# Mutating a nanobody against a bacterial DeoR-type protein

The surface this nanobody covered on its target, a bacterial HTH DeoR-type domain-containing protein, combined aromatic side chains, a proline-containing nonpolar patch and a charged edge. All structures and binding effects here were predicted computationally, not measured.

Target sequence: MSLKKMTRIDKISQLLIAKTGVSIRELAVELGVSEITIRRDLKQLEQQGTVKLINGVAIHRAAQNPHSTLPEYNLDYEVLHFGDRKARIGKKAASLIEPNDVIAIDTGSTCSYLTQNLPSGVHLTVLTYCMNTLAQLTTHPNYDVICAGGYLYPNTRMFYSPEGISLINRTCVNKAFLSTAGISGKLNVTCVAPHEMNAKSALMESSQTKILLLDSSKFRKICPTTFAYLSDFDIIVTDDELSAEWQGYIADLGIQLLLA

Starting nanobody: QVQLQESGGGLVQAGGSLRLSCAVSGSTFGIFYVGWYRQAPGKQREFVASIERVGFIFYRDSVKGRFTISRDNAKNTVYLQMNSLKPEDTAVYYCNAVKYFNNNEENFAVYWGQGTQVTVSS

This is the structural model for those sequences.
């Protein structure tokens, strides 16, 4: 590994901030130490008020909200609520698909819900660079599947390679369904990594209709890499908790907005 | 915490060269890429170049062929060699790093350095 390693306590804290809950066994395996060592570290963090242990699962507390009386309920509610938003968005987006379409499906959890709602019993051609989407498509005998393969990124389950980009560029797509990590106040549509920018740009350039899927929590979030501007999209599918301000921006750009 | 320290900026005449360095320290486990962004006065920050842990390198089109990103793994340092500099390259250059945590694509952290000024005079 070319980068300096974090301290064990730093790693525990970052894992718990990133996830709703992590078991003691999972932490021990990830960090290469004993469960006893993990329990000792978590006891220290619990005494500091930043962690709570429930049946062997460590949960990061929202310690910066002193008025919260049920922090684990708040975290569970938010996770379930956002999952419901993504499911509704995926279902609404699937309604845009017509028999014999050539579609492209981007990576990301919201696009994963679209994939779960693809119509059975019709023919589609589906281009993907997501491992999980590829696996789900095998349950549809009437689909032709194009996989833009390459190196598999474990966190996003995305394939990437220059050869995969060339494959996308040679494909004529009717409808491309893209995800985003956030849309800035200046209407930049952003992603995390530069390789995502290359793949998403290729997908947009190869498609006739460009459809953006995001839950409303992604509005006013900024990631390092801009891959598009909001005006580049034909259709946006989001949840009905989108603010009136943002609905206005979308309407002013002439973009079709679908509220799920 | 990840800490990023840039150096190597300065004033240079058009056609000249500079080499920027970004020293990466702190809790560096899981850093996925290190890259350079720049921001000129009155403009939005824009991508310049990046190098991923697995070796993929990406450039903004306008710098391709003039800029070279590289790394020294022993020193935890990423370099941006900037040749054939133009007045349009004048900006504050920021080092950037991203970490993913092992549970899903929405679990990441973004880190920025304080920036180093590059000024290219005509």
């Amino acid at each position: 590994m070319s980068l300096k390693k974090m301290t064990r306590i730093d790693k525990i804290s970052q894992l718990l901030i990133a996830k709703t809950g992590v078991s003691i066994r999972e932490l021990a395996v990830e960090l290469g130490v004993s469960e006893i060592t993990i329990r000792r570290d978590l006891k220290q963090l619990e005494q500091q008020g930043t962690v709570k242990l429930i049946n062997g699962v460590a949960i990061h507390r929202a310690a910066q909200n002193p008025h919260s009386t049920l922090p684990e309920y708040n975290l569970d509610y938010e996770v379930l609520h956002f999952g419901d938003r993504k499911a509704r968005i995926g279902k609404k987006a699937a309604s845009l698909i017509e028999p014999n379409d050539v579609i492209a499906i981007d990576t990301g959890s919201t696009c994963s819900y679209l994939t779960q709602n693809l119509p059975s019993g019709v023919h589609l051609t589906v281009l993907t660079y997501c491992m999980n989407t590829l696996a789900q498509l095998t349950t549809h005998p009437n689909y032709d599947v194009i996989c833009a393969g390459g190196y598999l990124y474990p966190n996003t389950r995305m394939f990437y390679s220059p050869e995969g980009i060339s494959l996308i560029n040679r494909t004529c797509v009717n409808k491309a369904f893209l995800s985003t990590a956030g849309i800035s106040g200046k209407l930049n549509v952003t992603c995390v990594a530069p390789h995502e920018m290359n793949a998403k740009s290729a997908l947009m350039e190869s498609s006739q209709t460009k459809i953006l899927l995001l839950d409303s929590s992604k509005f006013r979030k900024i990631c390092p890499t801009t891959f598009a501007y909001l005006s580049d999209f034909d259709i946006i599918v989001t949840d009905d908790e989108l603010s009136a301000e943002w609905q206005g921006y979308i309407a002013d750009l002439g973009i079709q907005l679908l509220l799920a | 915490q990840v800490q990023l320290q840039e150096s190597g900026g300065g004033l240079v005449q058009a056609g000249g060269s500079l080499r920027l360095s970004c020293a990466v320290s702190g809790s560096t486990f899981g850093i996925f890429y290190v890259g350079w962004y720049r921001q000129a006065p009155g403009k939005q920050r824009e991508f310049v170049a990046s190098i991923e842990r697995v070796g993929f390198i990406f450039y903004r089109d306008s710098v391709k062929g003039r800029f070279t990103i590289s790394r020294d793994n022993a020193k935890n340092t990423v370099y941006l060699q900037m040749n054939s500099l133009k007045p349009e390259d004048t900006a504050v250059y920021y080092c950037n790093a991203v970490k993913y945590f092992n549970n899903n694509e929405e679990n990441f952290a973004v880190y920025w350095g304080q920036g180093t000024q590059v000024t290219v005079s005509s």

Numbering is sequential along each chain, without an antibody scheme. Initially, the binder's CDR1 and CDR2 covered target Y151, Y153, Y160 and V192 to H195. CDR3 reached target N155, T156, K86 and K218, while the framework met P194, P224 and T225.

## Round 1: S27V and N103G

The pair was flagged as probably making no difference to predicted affinity, and was dropped. Binder position 27 in CDR1 had no lasting contact as serine or valine. In CDR3, N103 had grazed target A18, whereas glycine grazed N155 in a shifted pose. Neither position had much contact to lose.

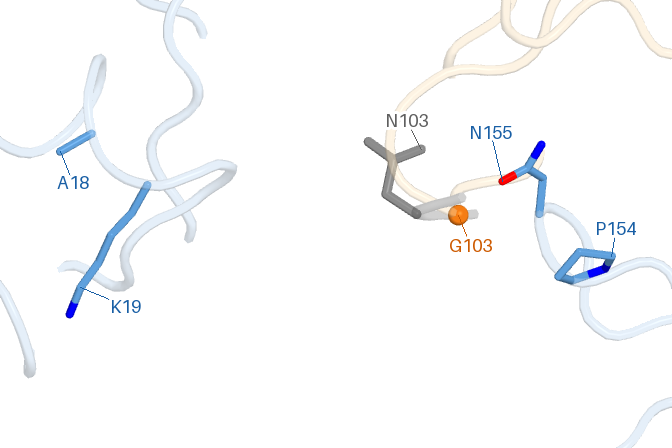
N103G near target A18, K19, P154 and N155, with the old side chain gray, the new one orange and target residues blue. Throughout, dashed lines are the polar contacts of just the one model drawn; a bond that most other predictions lack is treated as absent in the text.

## Round 2: R53N and V54I

These CDR2 mutations were predicted to stabilize the complex, giving a new best design so far. Binder position 53 made no steady contact before or after. V54 had packed against target Y151, and isoleucine reached Y153 too as the pose shifted. An extra carbon against aromatic rings plausibly helped, but the mutations were never separated.

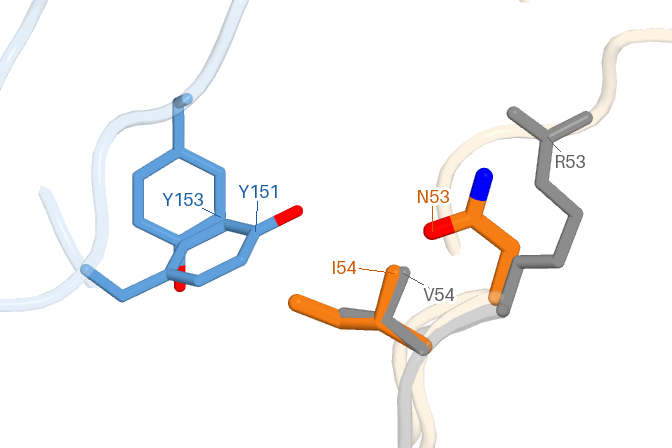
V54I and R53N with target Y151 and Y153.

## Round 3: F56L and V110T

For predicted binding, this pair was harmful, and it was discarded. In CDR2, F56 had rested on target Y151, while leucine only brushed Y153 and Y160 in an altered pose. CDR3 position 110 kept its contact with target P224, though threonine put a hydroxyl against a nonpolar ring. Either could have cost packing quality.

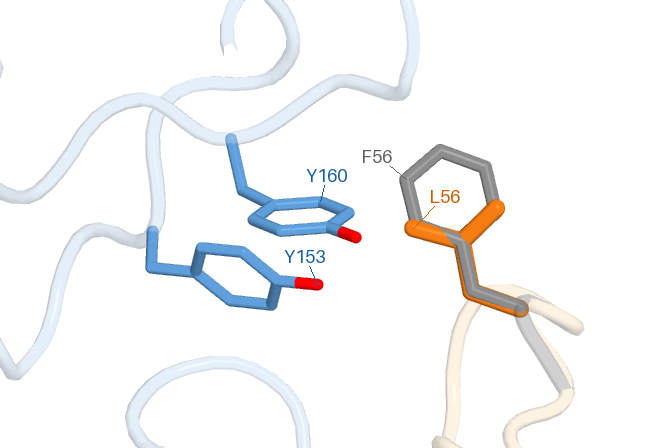
F56L with target Y153 and Y160.

## Round 4: F29L and F108W

The prediction flagged a possible affinity loss, so neither was kept. CDR1 position 29 stayed without steady contacts. In CDR3, tryptophan retained F108's contacts with target V192 and C223 and added K221. However, the pose moved: binder F32 lost target Y153 and H195, and binder Y33 took over those contacts but lost its hydrogen bond to the V192 backbone. The larger ring may have displaced CDR1.

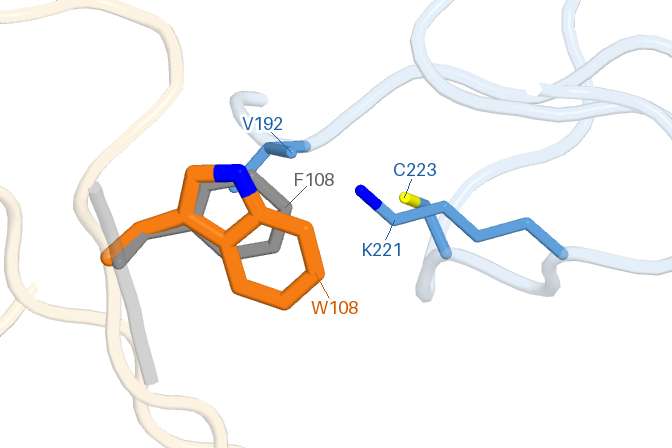
F108W with target V192, K221 and C223.

## Round 5: Y33N and I54F

The modelled outcome was a less stable complex, and the pair was set aside. CDR1's Y33 had hydrogen-bonded to the target V192 backbone and packed on A193 and P194. Asparagine merely skimmed P194 in the shifted pose. In CDR2, phenylalanine at 54 kept target Y151 but lost Y153. Both sites gave up contacts, leaving the cause unresolved.

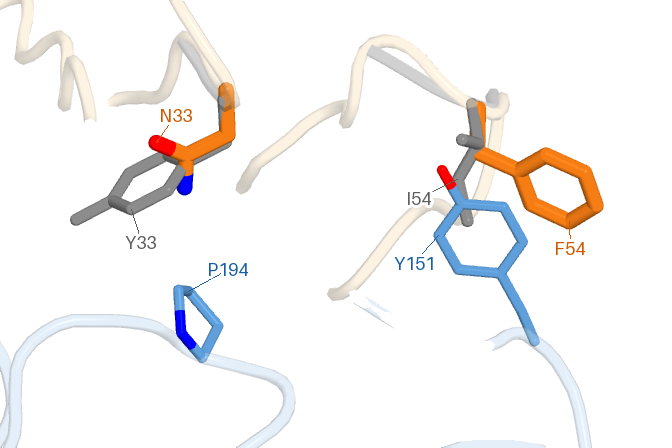
Y33N and I54F with target Y151 and P194.

## Round 6: N103D

For computed binding, N103D was inconsequential and was not retained. This CDR3 asparagine had been lying against target P154 and N155, and aspartate instead formed a salt bridge with R157. The cost of stripping water from the charges may have offset their attraction.

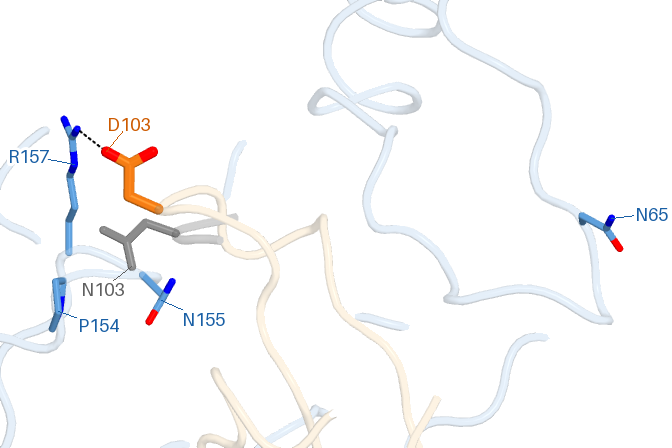
N103D with target N65, P154, N155 and R157.

## Round 7: Y33R and F58L

The warning here was a large predicted affinity loss, and both were rejected. Binder Y33 had engaged target V192 to P194, and CDR2's F58 had packed against Y160, P194 and H195. The mutant had no reliable pose, so its contacts were unknown. Replacing two rings on this patch, one with a charge, may have removed too much support.

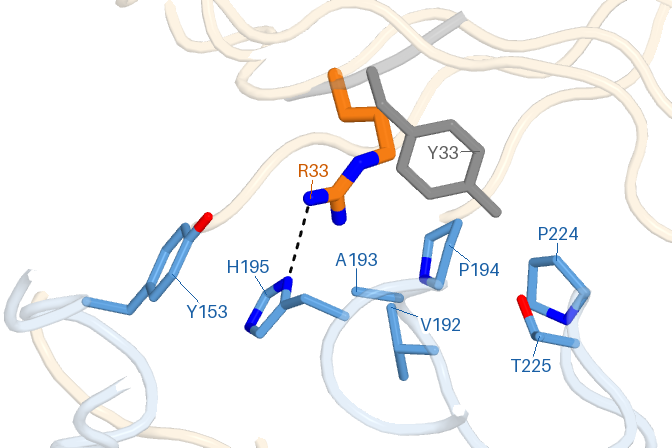
Y33R with target Y153, V192 to H195, P224 and T225.

## Round 8: E52L and N102T

This pair was predicted to destabilize the complex severely and was abandoned. CDR2's E52 had hydrogen-bonded to target Y153 and H195. Leucine still touched Y153 in a shifted pose, but could make neither bond. CDR3 position 102 kept its backbone hydrogen bond to target N155, making the lost carboxylate the likelier cause.

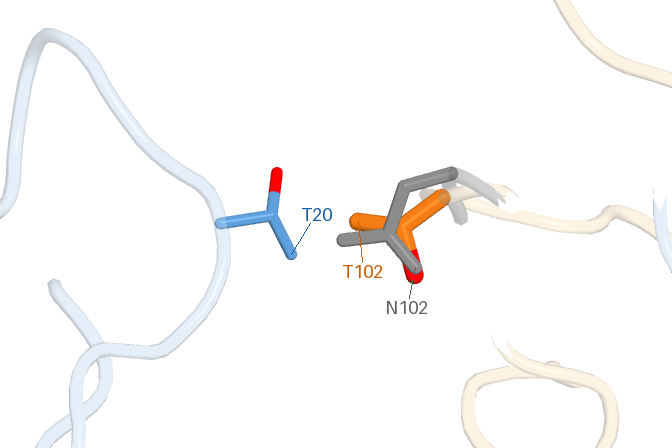
N102T with target T20.

## Round 9: F32N

Predicted binding was largely indifferent to F32N, which was not carried forward. The CDR1 ring had packed against target Y153 and H195, whereas asparagine hardly reached N155. The pose adjusted and binder F56 picked up target Y160, perhaps compensating.

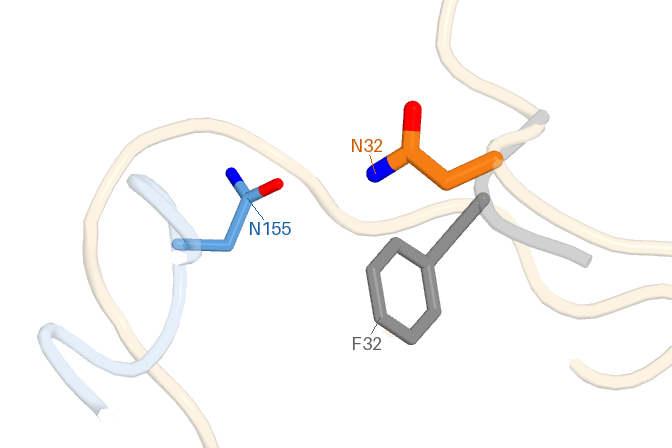
F32N with target N155.

## Round 10: F29S

F29S was flagged as a possible gain in predicted affinity and became the best design so far. Neither side chain at this CDR1 position held a steady target contact, and binder N102 lost its backbone hydrogen bond to target N155. The contacts did not explain the improvement.

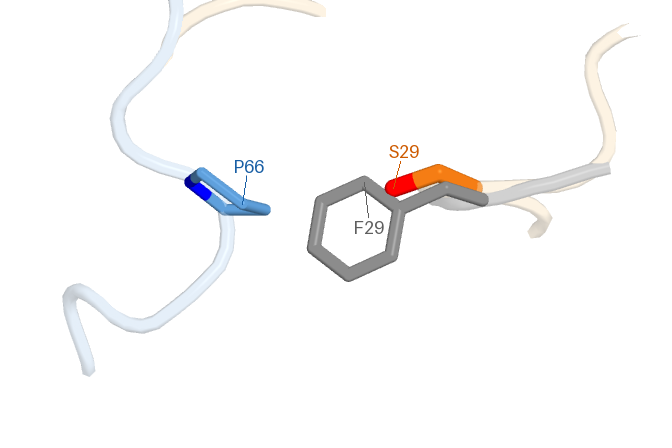
F29S with target P66.

## Round 11: E105P

The computed stability of the complex stayed about the same, so glutamate remained. CDR3's E105 had packed against target E78 and T156, and proline lay against N155 and T156 after a pose shift. The negative charge here appeared dispensable.

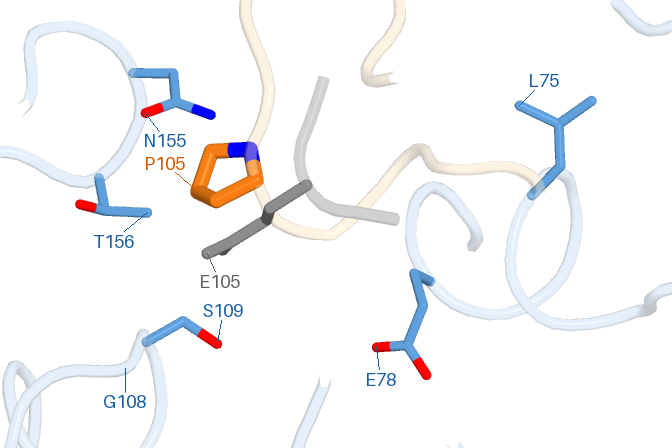
E105P with target L75, E78, G108, S109, N155 and T156.

## Round 12: F32L and Y33A

These CDR1 mutations had little effect on predicted binding and were left behind. Leucine at 32 kept target Y153 and exchanged H195 for A193. Alanine at 33 kept only P194, losing the V192 hydrogen bond. As the pose shifted, binder S50 packed on target P194 and binder E52 gained a bond to the H195 backbone. Y33 was thus replaceable in this setting, possibly because its neighbors filled in.

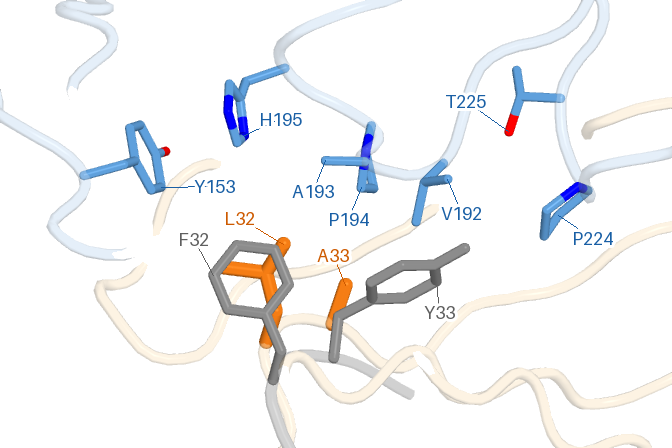
F32L and Y33A with target Y153, V192 to H195, P224 and T225.

## Round 13: F58N and F108Y

The model flagged a steep affinity loss, and the pair was discarded. In a shifted pose, CDR2 position 58 traded packing on target Y160 and H195 for a hydrogen bond to N198. In CDR3, tyrosine preserved F108's contacts with target V192 and C223. Suspicion again fell on losing the F58 ring, though it was never mutated alone.

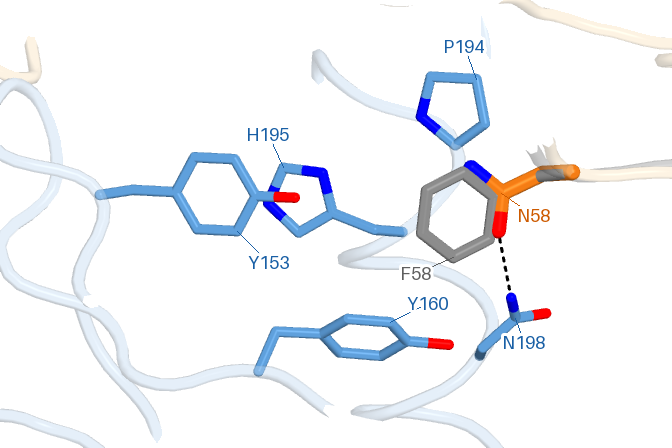
F58N with target Y153, Y160, P194, H195 and N198.

## Round 14: E105G and E106K

The predicted result was a much less stable complex, so neither was adopted. Both CDR3 positions lost all steady contacts as the pose moved. E106 had formed salt bridges with target K86 and K218, plus a backbone hydrogen bond to E78 despite their like charges. Since E105P had been tolerated, putting lysine opposite two lysines was the likelier problem, although glycine could also have loosened the loop.

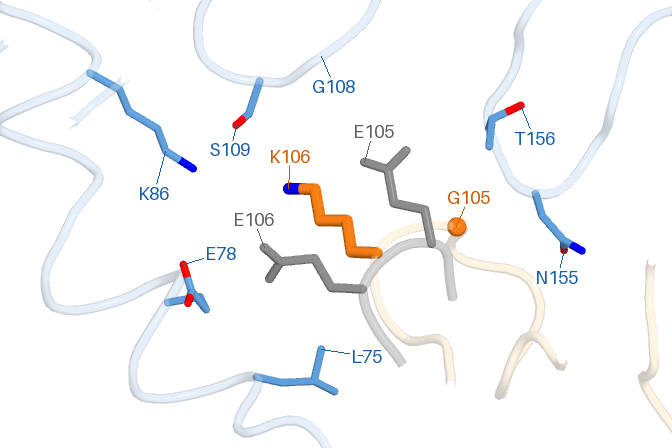
E105G and E106K with target L75, E78, K86, G108, S109, N155 and T156.

## Round 15: S29D

For modelled binding, S29D made no real difference, and serine stayed. The CDR1 serine had no persistent contact, while aspartate reached target R25 through a salt bridge in a shifted pose. As with N103D, a new ion pair brought no evident benefit.

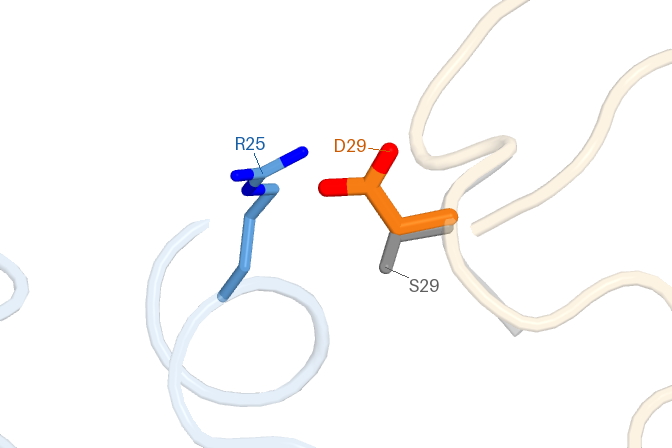
S29D with target R25.

## Round 16: S50Y

S50Y raised a flag for a large drop in predicted affinity and was rejected. The CDR2 serine had only grazed target P194. Tyrosine packed against it and hydrogen-bonded to both the backbone and side chain of H195, but the pose shifted. Despite these added contacts, the ring was probably too bulky for the space.

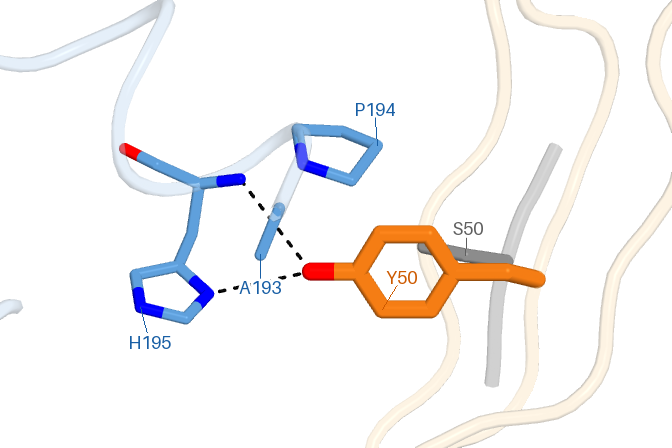
S50Y with target A193, P194 and H195.

## The final design

The overall best came from round 10 and carried F29S, R53N and V54I. It was predicted to bind far better than the start, with a confidently modelled interface.

Final nanobody: QVQLQESGGGLVQAGGSLRLSCAVSGSTSGIFYVGWYRQAPGKQREFVASIENIGFIFYRDSVKGRFTISRDNAKNTVYLQMNSLKPEDTAVYYCNAVKYFNNNEENFAVYWGQGTQVTVSS

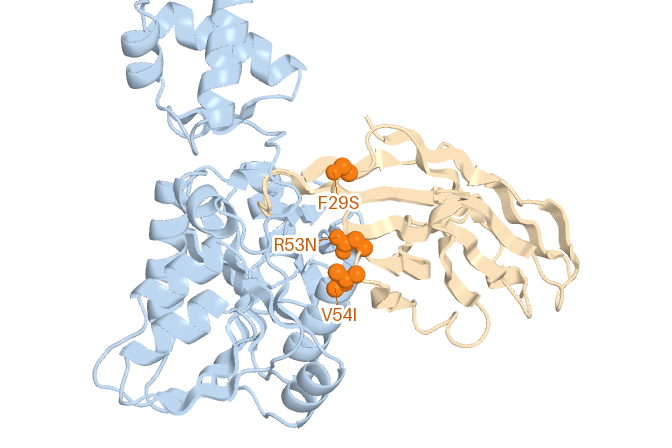
The final complex, with the target pale blue, the binder pale orange and side chains differing from the start as orange spheres.

## What this target wants

The predictions favored nonpolar packing with a few well-placed polar partners. On the binder, that meant F58 against target Y160 and H195, I54 and F56 against Y151, and F108 against V192 and C223. It also meant acidic side chains at 52, bonding to target Y153 and H195, and at 106, facing K86 and K218. These preferences came from paired mutations, so individual assignments remain inferences. Binder Y37, Q44, F47, V98, Y100 and W112 also lined the interface but were never varied.

Binder positions 32, 103 and 105 tolerated some substitutions, as did 33 when alanine accompanied F32L. Serine at 29 was favored over phenylalanine, with aspartate about equal to serine. The predictions argued against bulk at 50 and, less directly, against removing the ring at 58 or the negative charge at 52 or 106. Extra hydrogen bonds or salt bridges were not, by themselves, enough to improve predicted binding.